Q: What is the target, and where does the binder sit on it?

A: It is a bacterial DUF5615 domain-containing protein. The binder, a nanobody, lies along a strand near the target's C-terminus, flanked by loops and helices. All structures and binding effects discussed here are computed, not measured.

Q: Here is the target sequence: MKLLFDQNLSRKLVIRLADVLPGSSHVQLHGLTEADDSEIWEFAKAQNFCIVTQDADFAERSRLYGAPPKVIWLRCGNAPTTTVERILRAGVEIIQQFIDSTLLDCLELY

And here is the starting nanobody: EVQLVESGGGLVQPGGSLRLSCAASRFTISTALSYWVRQAPGKGLEWVSEINRSGGTTKYPDSVKGRFTISRDNAKNTLYLQMNSLRPEDTAVYYCAALNRERVDGRNFARYYRGQGTLVTVSS

The two are predicted to dock like this:
């Protein structure tokens, strides 16, 4: 299972985190830059991606519908990319455990 | 808002000891799997200790095993790291972290919290 960064996160995260989260992607790399949340949700489900987002919207979908797809919700608000990178890098082991879990729907990173 | 606040860092000579504290607020530390992680200058994060929710299981990597001891005081809502026989390679910013699981409307959410860190410098 690979990470998919939503449209509100920088595509640079794919490159910046390649050393610890190889195979992550971004919605821009799949032609989904202007897609609505429903389209991104169904794409992630079909392609076995975990959605990474700063907004509550995908976490709300996780609450309503459950995994798949799994959701990682960055609880940092509209933080700059360097902060997002730091949070994800600090959470790599926890992210891997979450991805491997059969019981969890959503991971919130503070 | 939930906060984890580390304290107790400082300058210490090789062979010395320090005790780090992590005070939790708006969050009961005993409900979470709790960690200490560290980041040496110019390096990635390294896990250095873990204590489960009950306090019955503690874990350490070989690099600190026998020198570091994680503990928790539930009455004070505080996590501790006792660091003995410190070495220059232990120089790092030390963070406490907690992983809490909750059910939210029938779904299983995990919440990972991390403090802002406290600097430990081991130097003669």
């Amino acid at each position: 299972m690979k990470l998919l960064f939503d449209q509100n996160l920088s595509r640079k995260l794919v490159i910046r985190l390649a050393d610890v989260l190889p195979g992550s992607s971004h919605v821009q790399l799949h032609g989904l830059t202007e897609a609505d949340d429903s389209e991104i949700w169904e794409f992630a489900k079909a392609q076995n991606f975990c959605i990474v987002t700063q907004d509550a919207d995908f976490a709300e979908r996780s609450r309503l519908y459950g995994a798949p797809p799994k959701v990682i919700w960055l609880r940092c608000g509209n933080a700059p990319t360097t902060t997002v990178e730091r949070i994800l890098r600090a959470g790599v082991e926890i992210i891997q455990q979450f991805i491997d879990s059969t019981l969890l729907d959503c991971l919130e990173l503070y | 808002e939930v906060q984890l606040v580390e304290s107790g860092g400082g300058l210490v000579q090789p062979g010395g000891s320090l005790r780090l504290s992590c005070a939790a607020s708006r969050f009961t530390i005993s409900t979470a799997l709790s960690y200490w992680v560290r980041q040496a200058p110019g390096k990635g994060l390294e896990w250095v200790s873990e204590i489960n929710r009950s306090g019955g299981t503690t874990k350490y990597p070989d690099s600190v095993k026998g020198r570091f001891t994680i503990s928790r005081d539930n009455a004070k809502n505080t996590l501790y790291l006792q660091m003995n026989s410190l070495r220059p390679e232990d120089t790092a910013v030390y963070y406490c972290a907690a992983l809490n699981r909750e059910r939210v409307d029938g779904r299983n959410f995990a919440r990972y919290y991390r403090g802002q860190g406290t600097l430990v410098t081991v130097s003669s």

How do they meet?

A: Numbering runs sequentially along each chain, not by an antibody scheme. In the binder's CDR3 loop, N108, A110 and Y112 form backbone hydrogen bonds with the target stretch from D105 to Y110. On one side, binder R107 reaches the helix carrying target R63. On the other, binder Y35, L45 and R114 rest against the helix carrying target A90 and I94. This design is the first reference, and any variant that beats the reference replaces it.

Q: Would the F109I variant outcompete the reference for the target?

A: Yes, it is predicted to, and it becomes the reference. Phenylalanine at this CDR3 position touches target R63, C106 and E108, while isoleucine keeps only E108. Binder D105 also stops packing against target R63. The smaller side chain may fit more comfortably, but the lost contacts do not explain the gain.

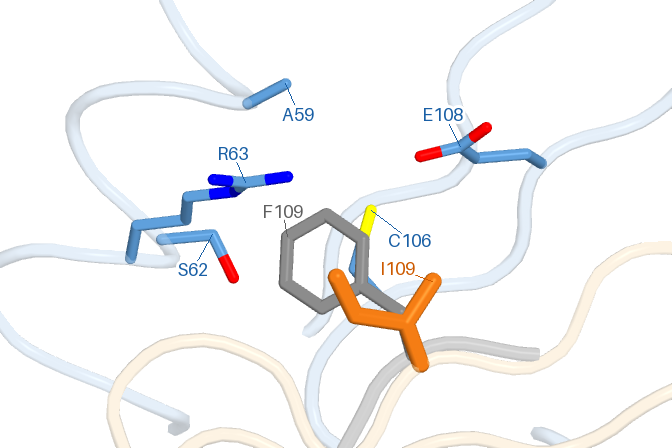
F109I near target R63, C106 and E108, with the old side chain gray, the new one orange and target residues blue. In every panel, a dashed line is a polar contact in that particular model; some don't hold up in repeat predictions, and the text doesn't count them.

Q: If S34T, N108S, I109F and Y112D were adopted, would they be worth keeping?

A: No, predicted binding declines sharply, and the binder has no reliable placement. In the reference, N108 hydrogen-bonds to the backbone of target L103, and Y112 lies against target I94 and L109. A charged aspartate probably suits that hydrophobic pair poorly, though the four effects cannot be separated.

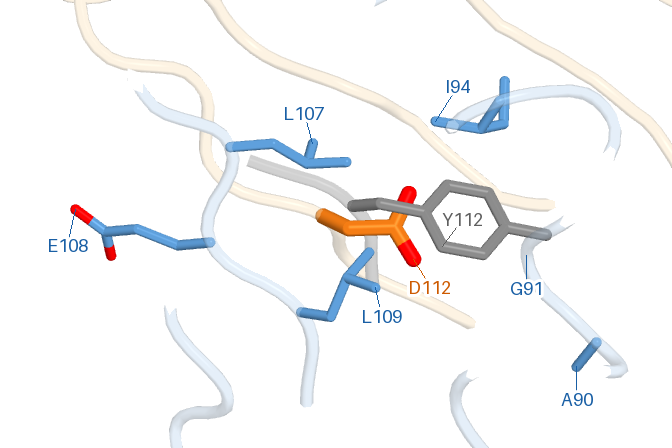
Y112D beside target I94 and L109.

Q: Does binding rise after R107P?

A: No, it is predicted to fall. The arginine hydrogen-bonds to the backbone of target R63 and L64. Proline cannot donate such bonds and restricts the loop, which may be why the binder docks differently, with P107 against target A90 and G91.

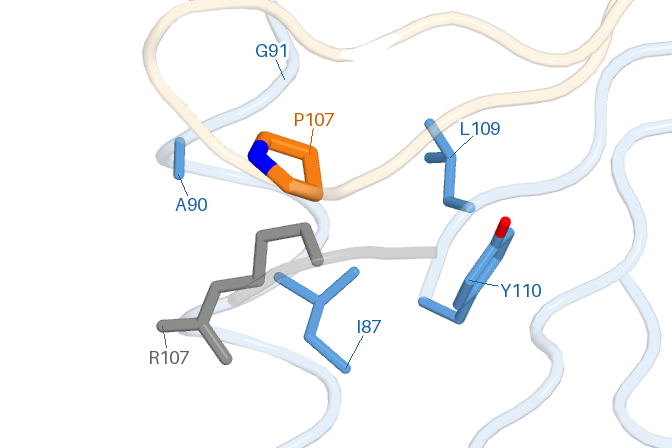
R107P in an overlay of the two binders, near target A90 and G91.

Q: How does a variant with T28S, E102D and Y112F stack up against the reference?

A: It is ahead in predicted binding, so all three changes carry forward. F112 keeps the tyrosine's contacts with target I94 and L109 and its backbone bonds to E108 and Y110, suggesting that the hydroxyl is dispensable. Binder positions 28, in CDR1, and 102, in CDR3, make no lasting contact before or after, so the source of the gain is unclear.

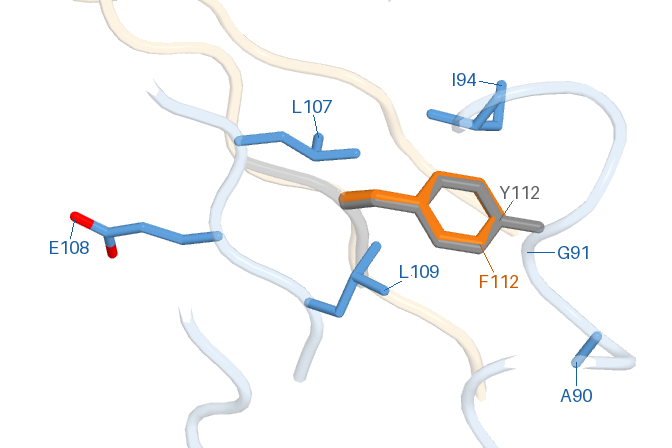
Y112F beside target I94, E108 and L109.

Q: Are L99Y, R101E, R107W and R111H together harmful or helpful?

A: Very harmful, according to the predictions, which give no dependable complex. These CDR3 changes disturb L99's contact with target I94, R107's hydrogen bonds and R111's salt bridge to target E108, while R101 only grazes target L104. Losing the two well-connected arginines is a plausible cause.

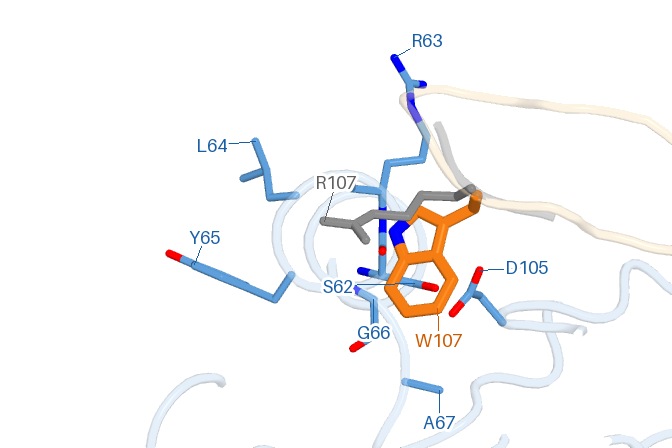
R107W overlaid on the reference pose, near target R63, L64 and Y65.

Q: If D105G, R107F, A110G and F112H went into the binder, would the complex be more or less stable?

A: Less stable, as modelled. Binder D105's salt bridge to target R63 disappears, and the loop shifts along the target strand. H112 now pairs with target D105 and C106, G110 keeps only its backbone bond to E108, and F107 takes over the patch at I94 and L109. That patch seems to attract hydrophobic rings.

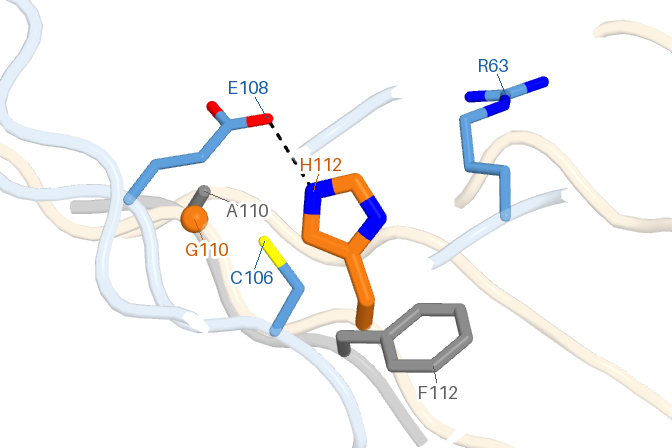
F112H and A110G in an overlay near target R63, C106 and E108.

Q: Would a variant with D105S, N108S and F112D outcompete the reference?

A: No, it is expected to lose badly, with no clear docking position. It replaces the side chains that bridge to target R63, lean on L104 and cover I94 and L109. Both variants with aspartate at binder position 112 also carry N108S, so neither change can be blamed alone.

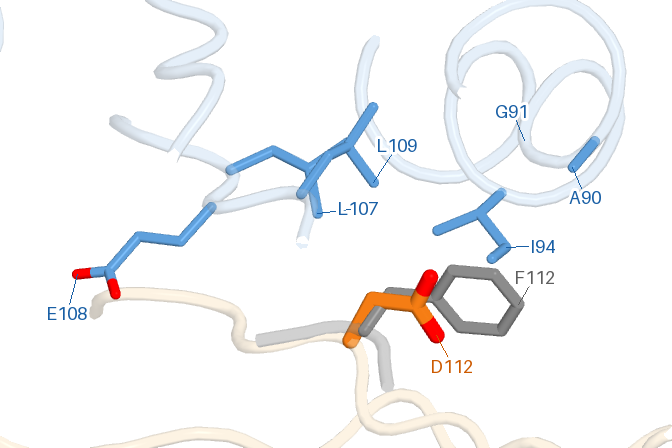
F112D beside target I94 and L109.

Q: Would R107W, R111K and F112Y be worth keeping?

A: No, computed binding declines steeply, and the binder sits differently. W107 moves to target I87 and A90, and Y112 slides to R63, C106 and E108. K111, though still positive, touches target L104 instead of bridging to E108. Since tyrosine sits in the usual place in the starting design, the arginine replacements are the likelier cause.

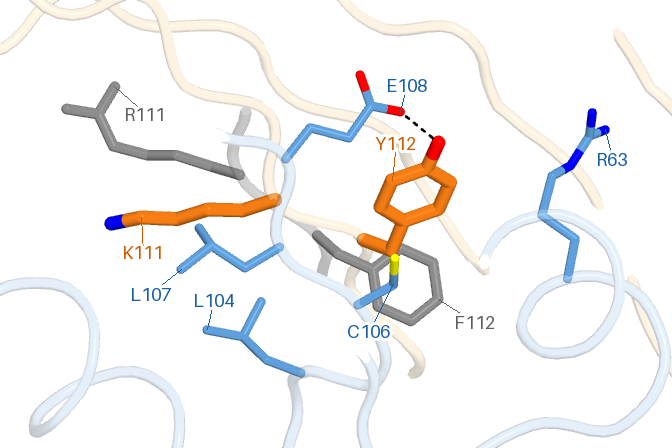
F112Y and R111K in an overlay near target R63, L104 and E108.

Q: Does binding rise after R111L alone?

A: No, it falls a long way in the predictions, and no trustworthy pose remains. R111 lies against target E108 and Y110 and forms a salt bridge with the glutamate. Leucine offers hydrophobic surface but lacks the charge and reach, so it is probably a poor neighbor for that acid.

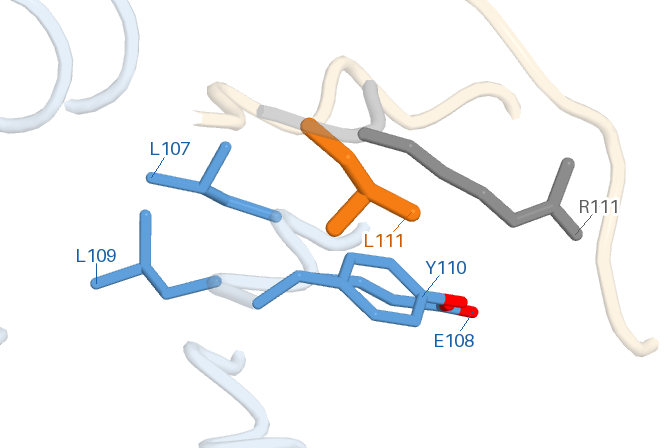
R111L overlaid on the reference pose, beside target E108 and Y110.

Q: How does a variant with L99F, R101Y, A110M and R111L stack up?

A: Far behind in predicted binding, with its placement unresolved. A110 touches target L104 while its backbone pairs with C106 and E108, and methionine might crowd that pairing. But R111L alone gives a large predicted loss, so little can be concluded about the other three.

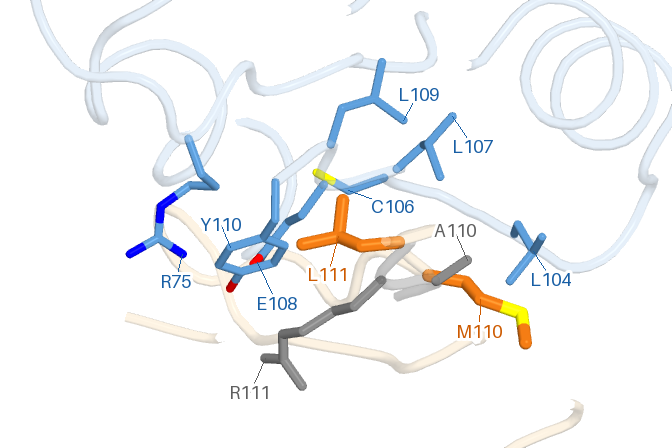
A110M and R111L overlaid on the reference pose, near target L104, C106 and E108.

Q: Is the combination of R107Y, R111Q and Y113N harmful or helpful?

A: It is predicted to be very harmful, and no convincing complex forms. It removes the arginine that bonds to the target backbone at R63 and L64, the charge facing E108, and a ring resting on Y110. Support probably weakens at both ends of the paired strand.

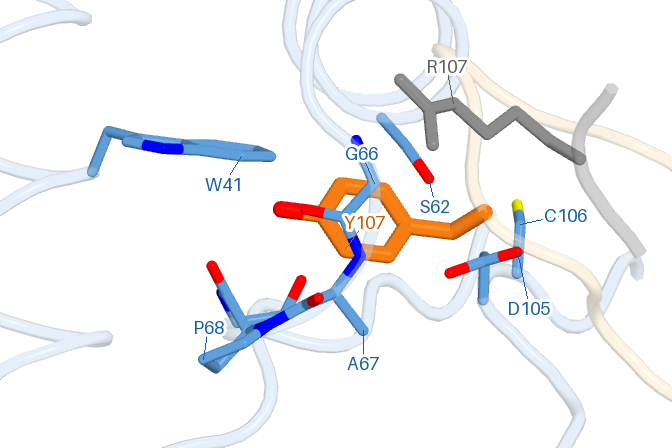
R107Y overlaid on the reference pose, near target S62, G66 and D105.

Q: With R107S, I109T, R111G and Y113A, would the complex be more or less stable?

A: Less stable, by prediction. S107 merely brushes target R63, and G111 scarcely reaches E108 and Y110. T109 touches target C106 as well as E108, and A113 still meets Y110. Binder N108 trades a hydrogen bond for extra packing, and binder R103 gains a salt bridge to target E108, perhaps partly standing in for R111.

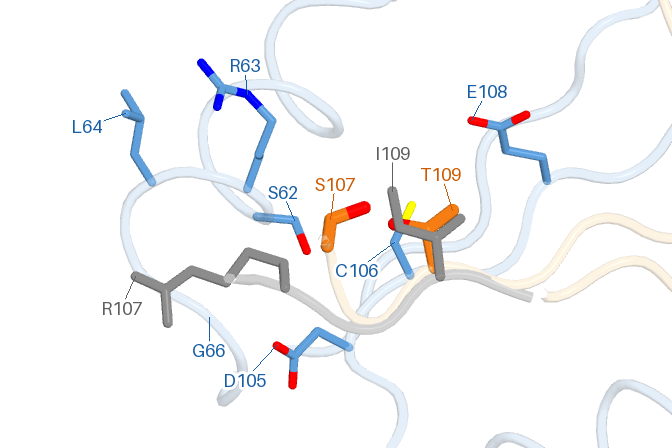
R107S and I109T near target R63, C106 and E108.

Q: Would the F112I variant outcompete the reference?

A: No, it is predicted to lose by a wide margin, without settling on a pose. Phenylalanine covers target I94 and L109 while its backbone pairs with E108 and Y110. Isoleucine is hydrophobic too, but shorter and branched, which suggests that this spot needs a ring's reach and flat shape.

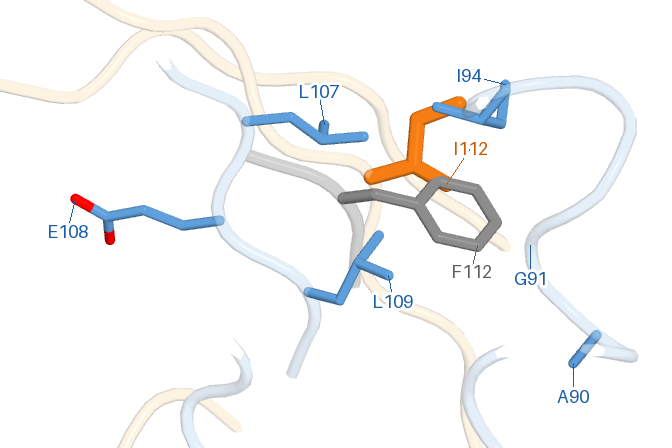
F112I overlaid on the reference pose, beside target I94 and L109.

Q: Would I109T on its own be worth keeping?

A: No, predicted binding declines greatly. Threonine keeps the contact with target E108 and adds C106, so the contacts do not explain the drop, although burying a hydroxyl could be costly. The four-change variant containing I109T loses less, a sign that these effects do not simply add.

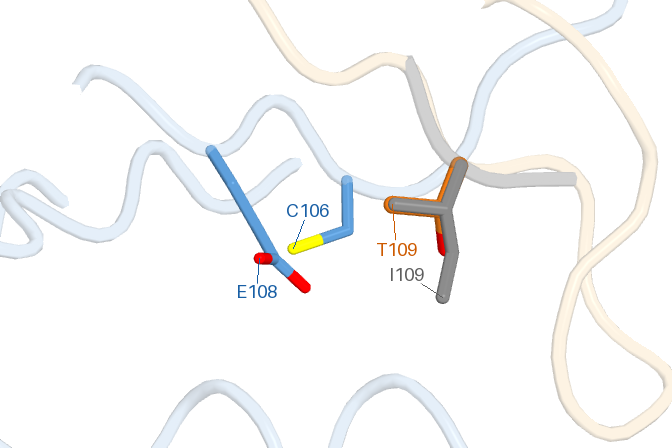
I109T beside target C106 and E108.

Q: Does binding rise after A110S?

A: No, computed binding falls sharply, and the binder's position becomes uncertain. Alanine's methyl group rests on target L104, amid backbone bonds to C106 and E108. Serine adds only a hydroxyl, but that group may lack room or a polar partner there.

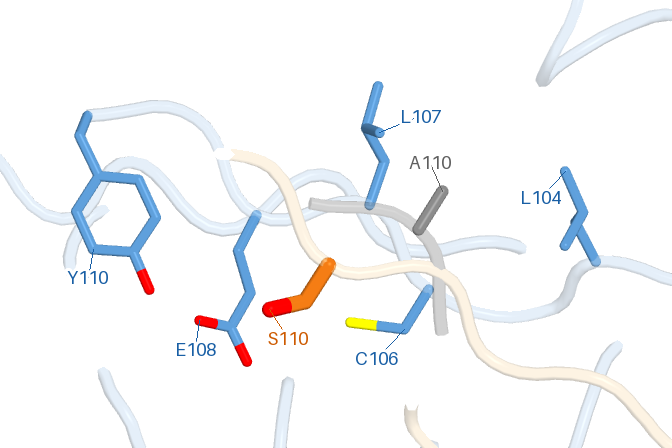
A110S beside target L104, C106 and E108.

Q: How does a variant with S28T, S34M, R101E and F112Y stack up?

A: It is ahead in predicted binding and becomes the reference. Y112 makes the same contacts as phenylalanine, E101 grazes target L104 as arginine does, and CDR1 positions 28 and 34 have no steady contact either way. The contacts do not reveal which change helps, or why.

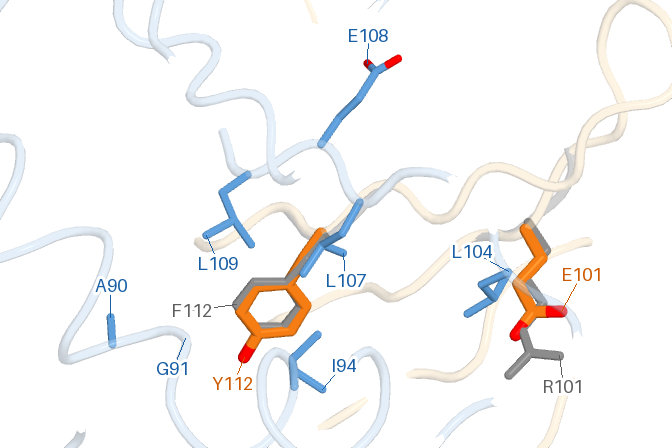
F112Y and R101E near target I94, L104 and L109.

Q: Are V104G, R107Y, A110G and Y112R together harmful or helpful?

A: Very harmful, as modelled. The loop is displaced: R112 moves to target R63 and G66, normally R107's partners, while Y107 lands on target I94 and L107. G110 pairs with target D105 and C106, and binder position 104 skims Y110 instead of R63. The ring and the arginine appear to swap sites to suit their chemistry.

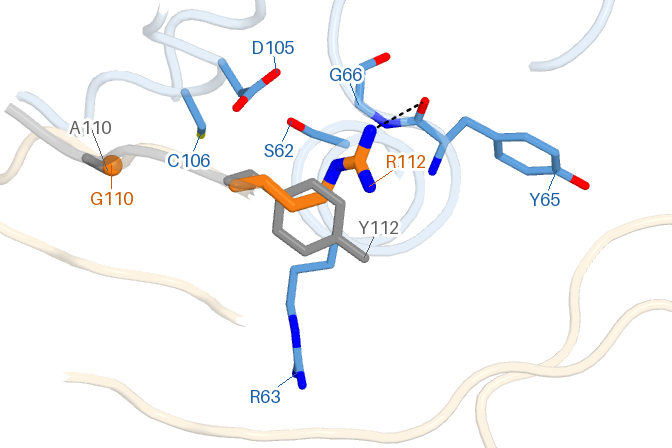
Y112R and A110G in an overlay near target R63, G66, D105 and C106.

Q: If only Y112R went in, would the complex be more or less stable?

A: Much less stable, the predictions say. The binder shifts, and R112 leaves target I94 and L109 to touch R63 and C106 and form a salt bridge with E108. Its backbone now pairs with target D105 and C106. The new bridge apparently cannot make up for losing the ring and the original alignment.

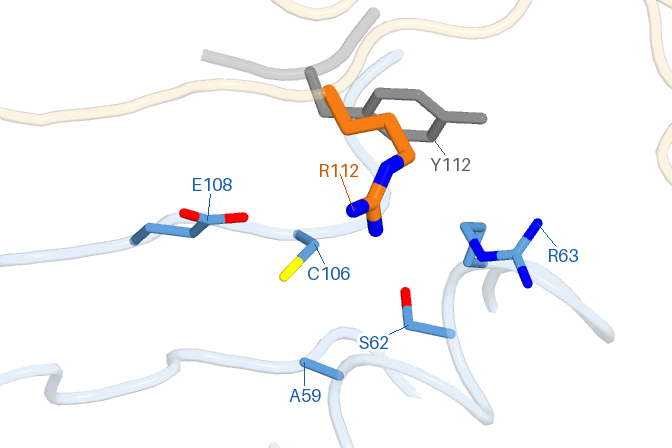
Y112R in an overlay near target R63, C106 and E108.

Q: Which design is best overall?

A: The one that differs from the start by S34M, R101E, E102D and F109I, with positions 28 and 112 back at their starting residues. Its predicted binding is far better than the start's, and its interface is modelled with confidence.

Its sequence is: EVQLVESGGGLVQPGGSLRLSCAASRFTISTALMYWVRQAPGKGLEWVSEINRSGGTTKYPDSVKGRFTISRDNAKNTLYLQMNSLRPEDTAVYYCAALNEDRVDGRNIARYYRGQGTLVTVSS

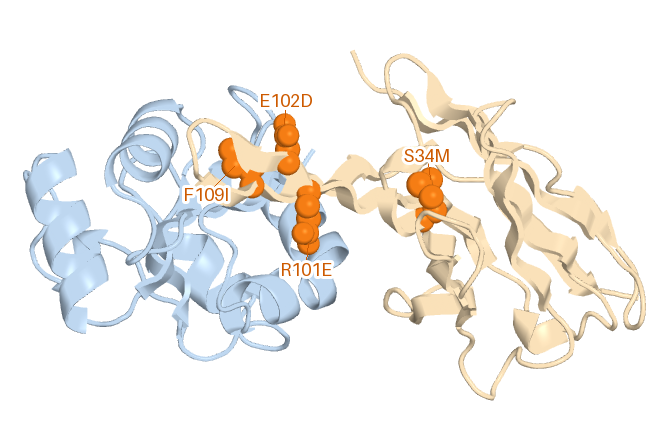
The whole final complex, with the target pale blue, the binder pale orange and side chains that differ from the start as orange spheres.

Q: What does this target want from a binder?

A: The predictions favor a CDR3 that pairs backbone to backbone with the target strand through binder N108, A110 and Y112. Single changes give the firmest guidance on side chains: arginine at 107 for the target backbone at R63 and L64, isoleucine at 109, alanine at 110, arginine at 111 facing target E108, and an aromatic ring at 112, either tyrosine or phenylalanine, over target I94 and L109.

Around that core, binder D105 bridges to target R63, Y113 rests on target Y110, and Y35, L45, L99 and R114 cover target A90 and I94, though no variant isolates their roles.

The predictions disfavor proline at binder position 107, small hydroxyl-bearing side chains at 109 or 110, leucine at 111, and a charged or branched aliphatic residue at 112. They also weigh against changes that slide the loop along the target strand, even when the shift brings new contacts.